Engineer: What is the target?

Analyst: A carrier domain-containing protein, possibly just one domain of it. The site is a mostly helical surface with neighbouring loops, mixing nonpolar and charged side chains.

Engineer: The target sequence is: MGLDTVELVICIEKEFAIHIADQDAAQIFTVGQLCAYIELCQFTAHGFAVASQDSIYRRVVQILVGEFGIPAKKINRSARFIDDLGLD

The starting binder, a nanobody, is: EVQLVESGGGLVQTGGSLRLSCTASGSISSFVSMGWYRQVPGTQYELVAGILDTGLAVYEDSVKGRFTISRDNAKNTLYLQMNSLKPEDTGMYYCAGRQRDYDPRSWGQGTQVTVSS

Folding the sequences together gives this model.
Amino acid sequence: MGLDTVELVICIEKEFAIHIADQDAAQIFTVGQLCAYIELCQFTAHGFAVASQDSIYRRVVQILVGEFGIPAKKINRSARFIDDLGLD
Amino acid sequence: EVQLVESGGGLVQTGGSLRLSCTASGSISSFVSMGWYRQVPGTQYELVAGILDTGLAVYEDSVKGRFTISRDNAKNTLYLQMNSLKPEDTGMYYCAGRQRDYDPRSWGQGTQVTVSS
């Protein structure tokens, strides 16, 4: 069970102007994987990466902290959405 | 540092197929993402297909249904199966990847794909 919180997926899609199919979201398990996926999607949508990886990571953290109340200290690129951050 | 070497390019007719391979000097299982990029001289690189360490793949719209990216961690090899090739697929194809999402990409030296009409 990967990134399957509907509210989180919607926040990410709006923030980065991408579409995340349900089957893709189910295969994204860590914050770092989400950031890599976002970059690849921006390449396919725009022909280049619009945002740097640091910018992508910081914006994902802002969503997790701001919209989902996750303590910033629990968030790192290896953090698993379900097992480490408690999102399900 | 992991080194990437592409092979499998060549000259092929429209409608033909090619399979590109990208062999790594070390383990590709540690890469969070890998991908195939292409460039026609004088243009920007474009991502053709990318794949996460989970096996999740994304494709440029123009290649969806024709190209398939895959990886074999045991062989340290990334593949791109290219079917129904068109002249606009002509270009230099590069394998690239990164171990962590914030690392610079490691790039291969490229393999030429030429599709004749």

Analyst: Numbering runs sequentially along each chain, not by an antibody scheme. All structures and binding changes here come from computation, not experiment. Each step mutates the template, the best binder so far.

Engineer: What does Asp53 to Leu do in CDR2?

Analyst: It ranks lower. Aspartate hydrogen-bonds to target Gln33, which leucine's side chain cannot do. Neighbouring binder Thr54 also loses its hold on target Gln27 and Phe29, so that bond may steady the loop.

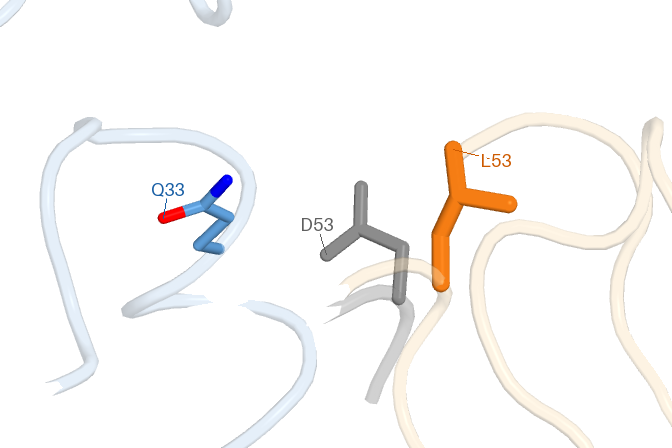
Asp53 to Leu near target Gln33, with the old side chain gray, the new orange and target residues blue. Only one of the repeated predictions is pictured each time, with dashes for its possible hydrogen bonds; the description keeps to bonds found in a majority of the models.

Engineer: Ser33 to Lys in CDR1, with Tyr102 to Trp in CDR3?

Analyst: The pair ranks far lower. Serine grazed target Ala36 and Leu40, and tyrosine lay against target Arg77. Both replacements are bulkier, but no reliable binding arrangement emerges to show whether they crowd the interface.

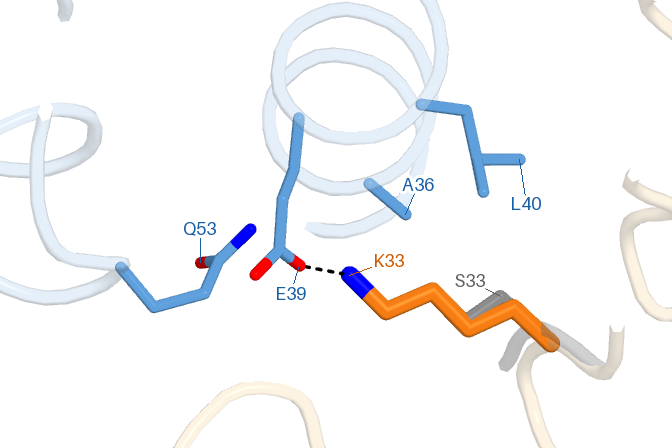
Ser33 to Lys, with target Ala36, Glu39, Leu40 and Gln53.

Engineer: How about Ile51 to Phe in CDR2, plus Tyr102 to Asn?

Analyst: The modelled interaction gets weaker. Either residue at 51 only brushes target Leu40, while asparagine gives up tyrosine's packing on target Arg77. Losing the ring may matter, though neither mutation is isolated.

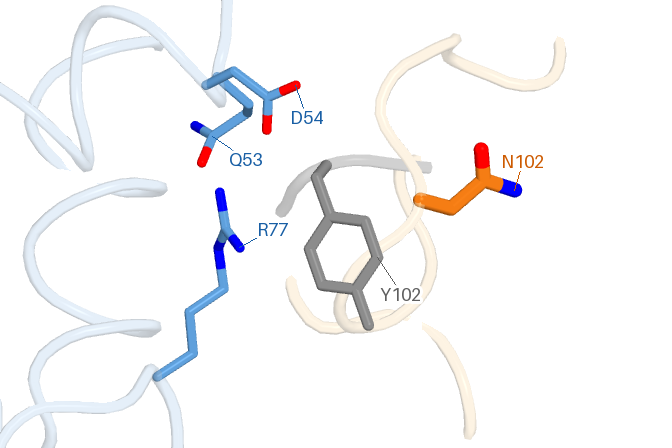
Tyr102 to Asn, with target Gln53, Asp54 and Arg77.

Engineer: Leu56 to Phe and Val58 to Leu, both in CDR2?

Analyst: Predicted binding is far worse. Leu56 nestled among target Asp24, Gln27, Ile28 and Tyr37, and phenylalanine misses Ile28. Position 58 keeps target Leu40 but loses target Tyr37, and binder Thr54's hydrogen bond goes. Shape seems to matter here beyond hydrophobicity.

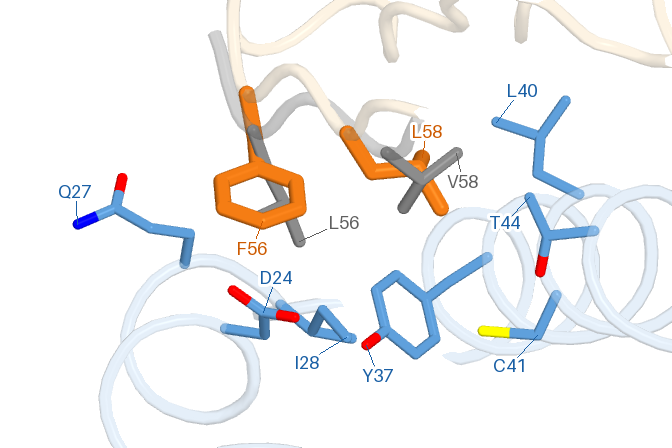
Leu56 to Phe and Val58 to Leu, with target residues including Ile28, Tyr37 and Leu40.

Engineer: What of Val32 to Ile in CDR1, Leu56 to Lys, and Asp101 to Trp in CDR3?

Analyst: They rank far lower, with no dependable docking. Valine touched target Ala36, and aspartate formed a salt bridge with target Arg77. Putting a charge in Leu56's partly nonpolar niche could be costly, but the three effects cannot be separated.

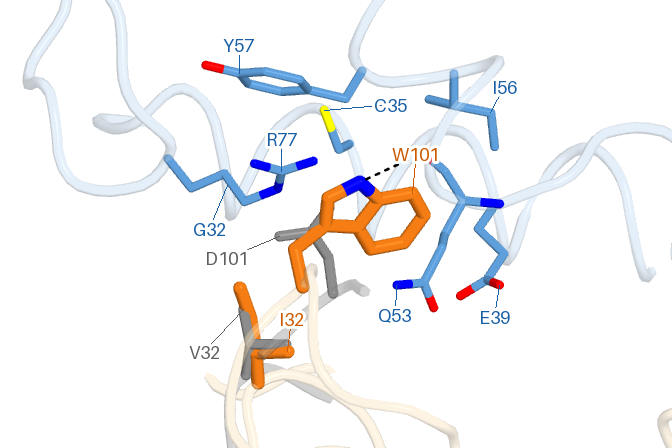
Asp101 to Trp and Val32 to Ile, with target residues including Gly32, Cys35 and Arg77.

Engineer: Leu52 to Phe in CDR2, with Tyr102 to Val?

Analyst: The modelled interaction is much weaker, and the binder's placement is uncertain. Leucine rested on target Ala36 and Tyr37, where a rigid ring may not fit. Valine also removes the ring that met target Arg77.

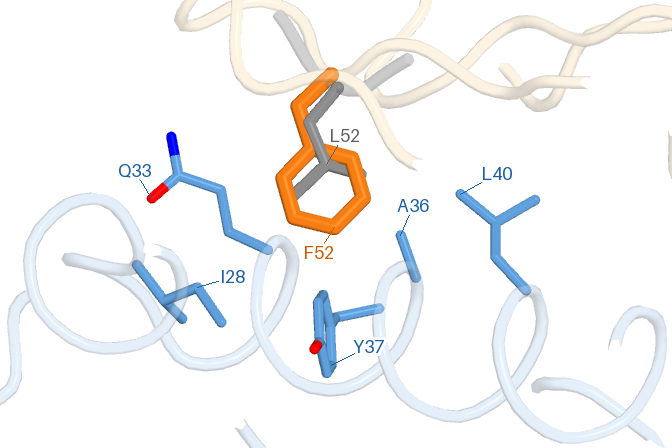
Leu52 to Phe, with target residues including Ala36, Tyr37 and Leu40.

Engineer: Tyr59 to Gln in CDR2, and Asp101 to Tyr?

Analyst: This ranks lower. Position 59 stays marginal, beside target Thr44. Tyr101 exchanges the salt bridge for packing on target Gly32, Gln33 and Ala36 and a hydrogen bond to that glutamine's backbone. Binder Val32 loses target Ala36, perhaps displaced.

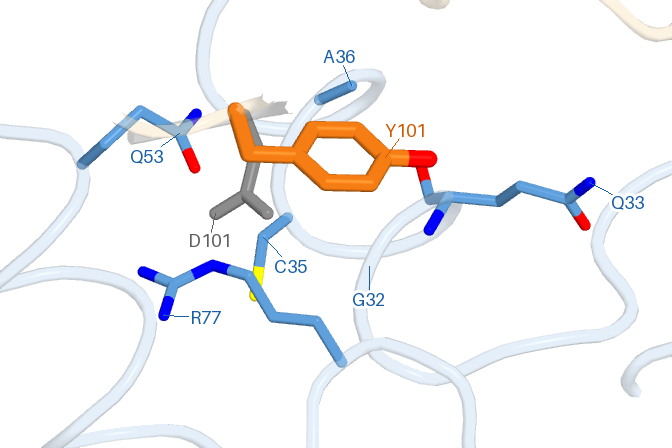
Asp101 to Tyr, with target residues including Gly32, Gln33, Ala36 and Arg77.

Engineer: And Gly50 to Ser in CDR2, with Val58 to Phe?

Analyst: That variant is predicted to bind far worse and has no trustworthy placement. Glycine skimmed target Leu40, while valine sat against target Tyr37 and Leu40. Both mutations add volume where room may be scarce.

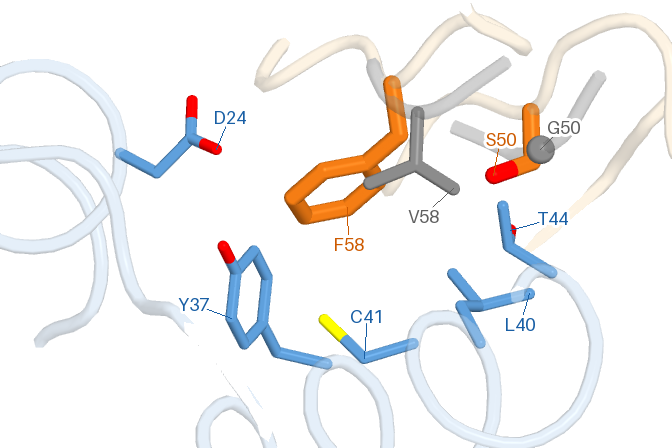
Val58 to Phe and Gly50 to Ser, with target residues including Tyr37, Leu40 and Thr44.

Engineer: What about Asp53 to Asn?

Analyst: It ranks about the same, and the template stays. Asparagine keeps the hydrogen bond to target Gln33. Alongside the leucine result, this suggests the position needs hydrogen bonding rather than charge.

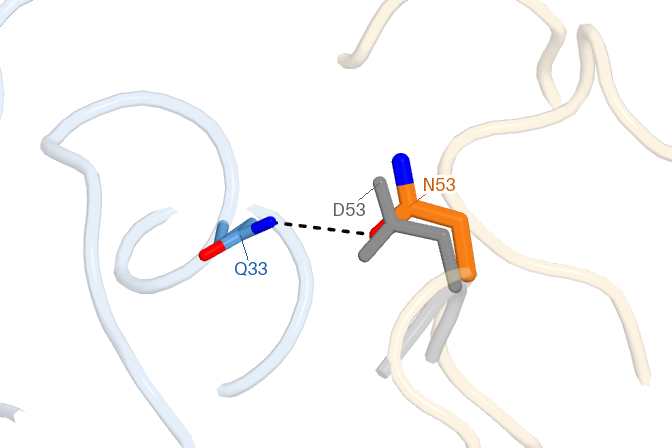
Asp53 to Asn, beside target Gln33.

Engineer: Asp101 to Gln?

Analyst: Predicted binding is essentially unchanged, so the template stands. Aspartate touched target Cys35, Gln53 and Arg77, whereas glutamine makes no lasting contact. The salt bridge appears dispensable, although binder Arg98's new packing on target Gln53 could compensate.

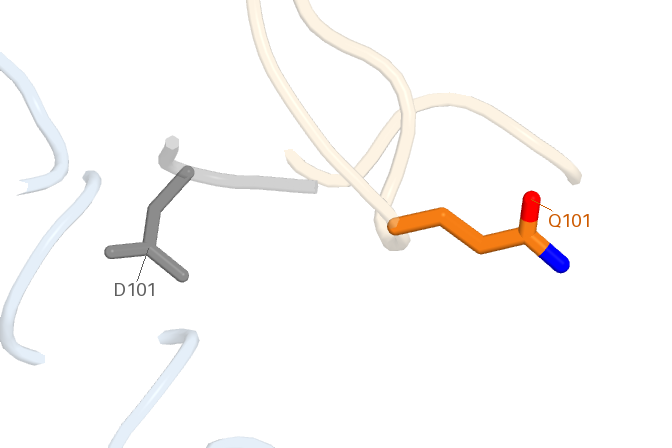
Asp101 to Gln, with the old binder overlaid on the new pose and no target residue close enough to draw.

Engineer: Asp101 to Leu together with Tyr102 to Gln?

Analyst: They rank lower. Leucine drops the salt bridge and meets target Gly32, Ala36 and Gln53, while glutamine only grazes target Asp54 and Arg77. As with Tyr101, binder Val32 loses target Ala36, so either that or the missing ring could contribute.

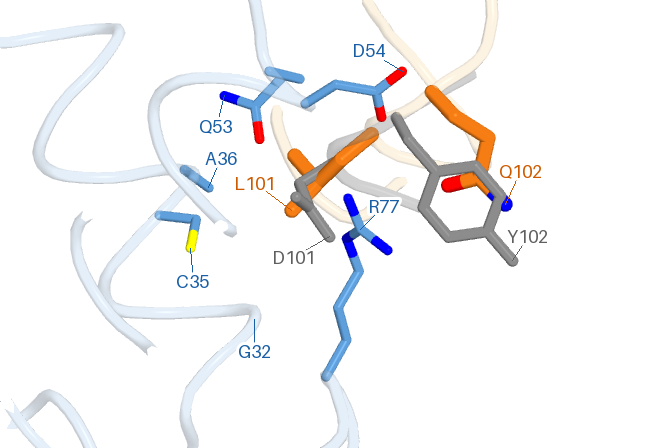
Asp101 to Leu and Tyr102 to Gln, with target residues including Gly32, Ala36 and Arg77.

Engineer: Met34 to Leu in CDR1, and Arg105 to Lys in CDR3?

Analyst: The pair ranks higher and becomes the template. Neither residue at 34 steadily touches the target. Lysine preserves the salt bridge to target Glu39 but loses arginine's packing on target Phe43. These contacts do not explain the gain.

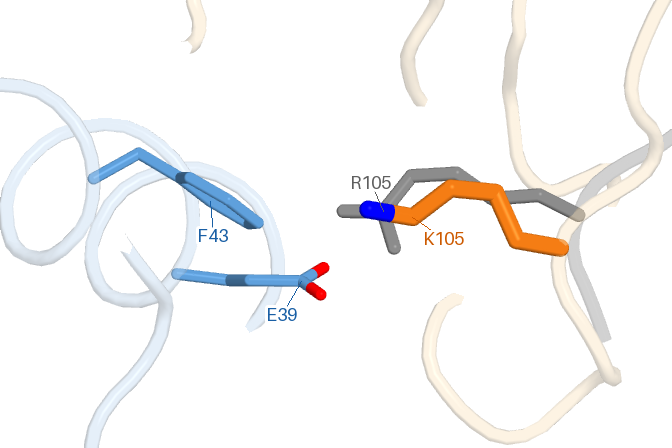
Arg105 to Lys, with target Glu39 and Phe43.

Engineer: What happens with Leu56 to His?

Analyst: The modelled interaction weakens. Histidine gains a hydrogen bond to target Asp24 but loses leucine's packing on target Gln27 and Ile28. Binder Thr54's hydrogen bond and binder Val58's contact with target Tyr37 also go. The new bond apparently cannot replace leucine's fit.

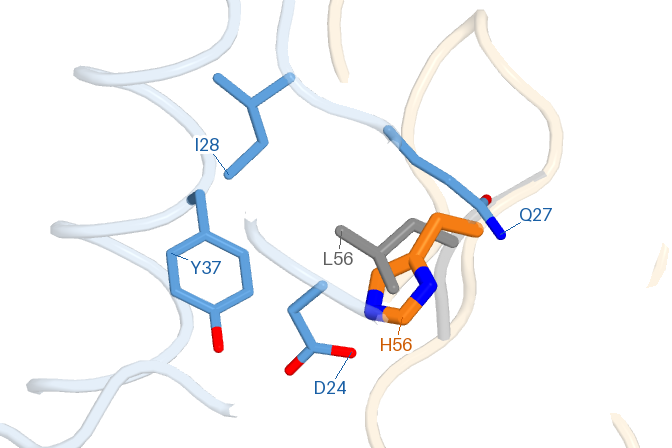
Leu56 to His, with target Asp24, Gln27, Ile28 and Tyr37.

Engineer: Arg100 to Tyr, in CDR3?

Analyst: It is predicted to bind better and joins the template. Arginine had no steady contact, and tyrosine only brushes target Gln33. Binder Asp101 leaves target Arg77, while binder Asp103 hydrogen-bonds to target Asp54's backbone despite their like charges. The benefit may come indirectly, from the loop settling differently.

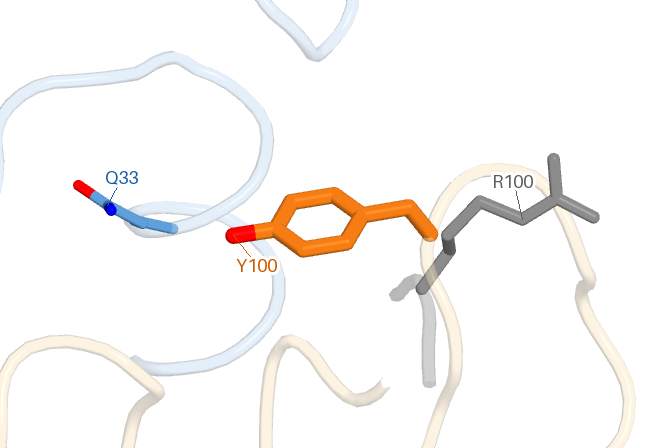
Arg100 to Tyr, near target Gln33.

Engineer: Ser33 to Glu, with Gln99 to Arg and Tyr102 to Arg in CDR3?

Analyst: The trio ranks lower. Glutamate packs against target Ala36 and Leu40 but brings negative charge near target Glu39, a plausible repulsion. Positions 99 and 102 lack steady contacts before and after, and binder Asp103 loses its hydrogen bond.

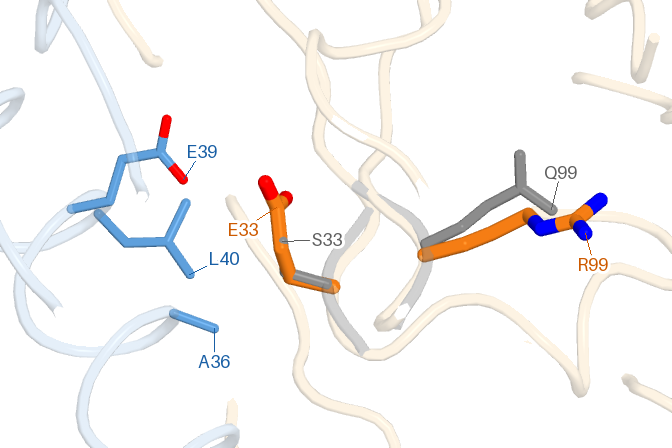
Ser33 to Glu and Gln99 to Arg, with target Ala36, Glu39 and Leu40.

Engineer: Thr54 to Ser in CDR2, with Arg98 to Leu and Pro104 to Tyr in CDR3?

Analyst: The modelled interaction gets stronger, and all three enter the template. Serine retains threonine's hydrogen bond to target Gln27's backbone and its packing on target Phe29. Leu98 keeps target Gln53 but surrenders the salt bridge to target Glu39. Position 104 still makes no steady contact. Binder Val32 and Tyr100 gain target Gly32 and Ser78 respectively, but no single mutation can be credited.

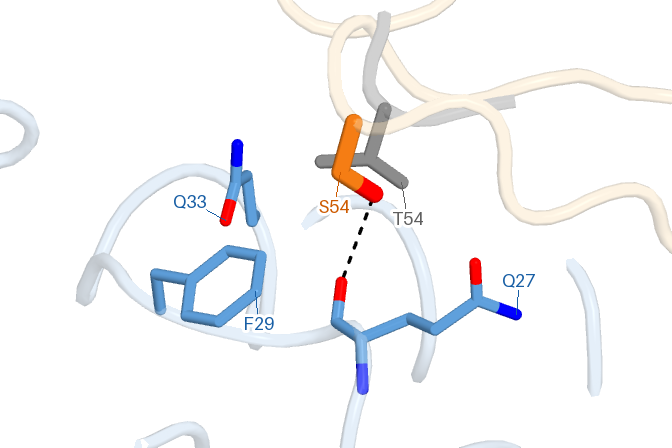
Thr54 to Ser, with target Gln27, Phe29 and Gln33.

Engineer: Ser33 to Pro, Ser54 to Asp and Tyr102 to Trp?

Analyst: They rank far lower, without a credible docked structure. Ser33 and Tyr102 only grazed target Ala36 and Arg77 respectively. Proline restricts the backbone, and aspartate lacks the hydroxyl that can donate a hydrogen bond to target Gln27's backbone. Either might hurt, as might tryptophan's bulk.

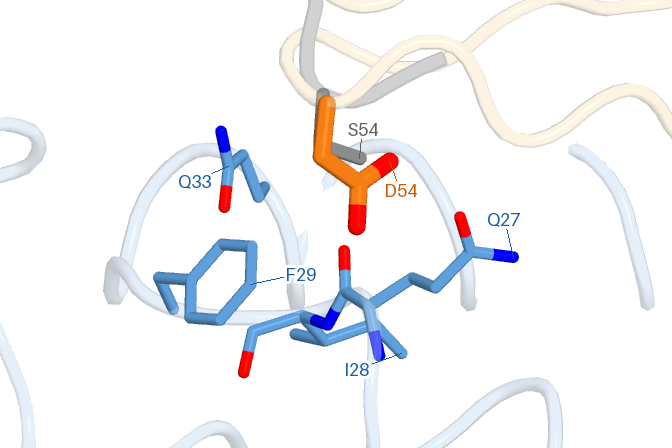
Ser54 to Asp overlaid on the earlier pose, with target Gln27, Ile28, Phe29 and Gln33.

Engineer: Which design is best overall?

Analyst: The template carrying Leu34, Ser54, Leu98, Tyr100, Tyr104 and Lys105. It ranks far higher than the start, with a confidently predicted interface.

Its sequence is: EVQLVESGGGLVQTGGSLRLSCTASGSISSFVSLGWYRQVPGTQYELVAGILDSGLAVYEDSVKGRFTISRDNAKNTLYLQMNSLKPEDTGMYYCAGLQYDYDYKSWGQGTQVTVSS

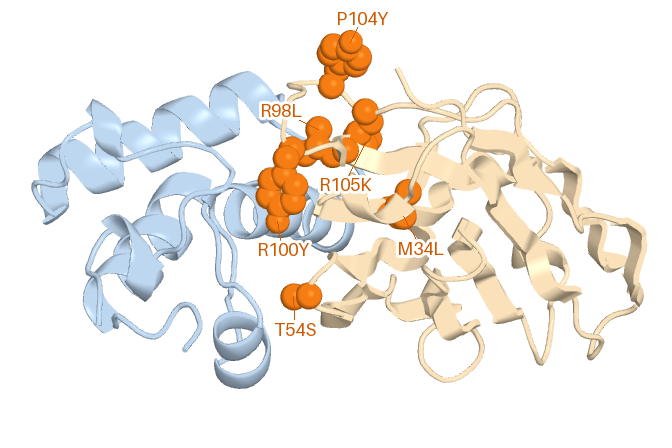
The final complex, target pale blue and binder pale orange, with side chains that differ from the start as orange spheres.

Engineer: So what does this target want from a binder?

Analyst: The predictions favor compact hydrophobic side chains in CDR2: Leu52 on target Ala36, Leu56 against target Ile28 and Tyr37, and Val58 on target Tyr37 and Leu40. The binder's framework Tyr37 and Leu47 cover target Phe43. Small hydrogen-bonding residues suit the edge, with Asp or Asn at 53 for target Gln33, and Ser or Thr at 54 for target Gln27's backbone.

In CDR3 they favor Tyr100, which in the final model hydrogen-bonds to target Thr30 and lies against target Arg77 and Ser78. Binder Asp103 pairs with that arginine, and a positive residue at 105 meets target Glu39.

They disfavor removing hydrogen bonding at 53 or replacing Leu56. Extra bulk at 50, 52 or 58, and replacing Ser33 or Tyr102, also accompany lower rankings, though only in combinations, so those cautions are less certain.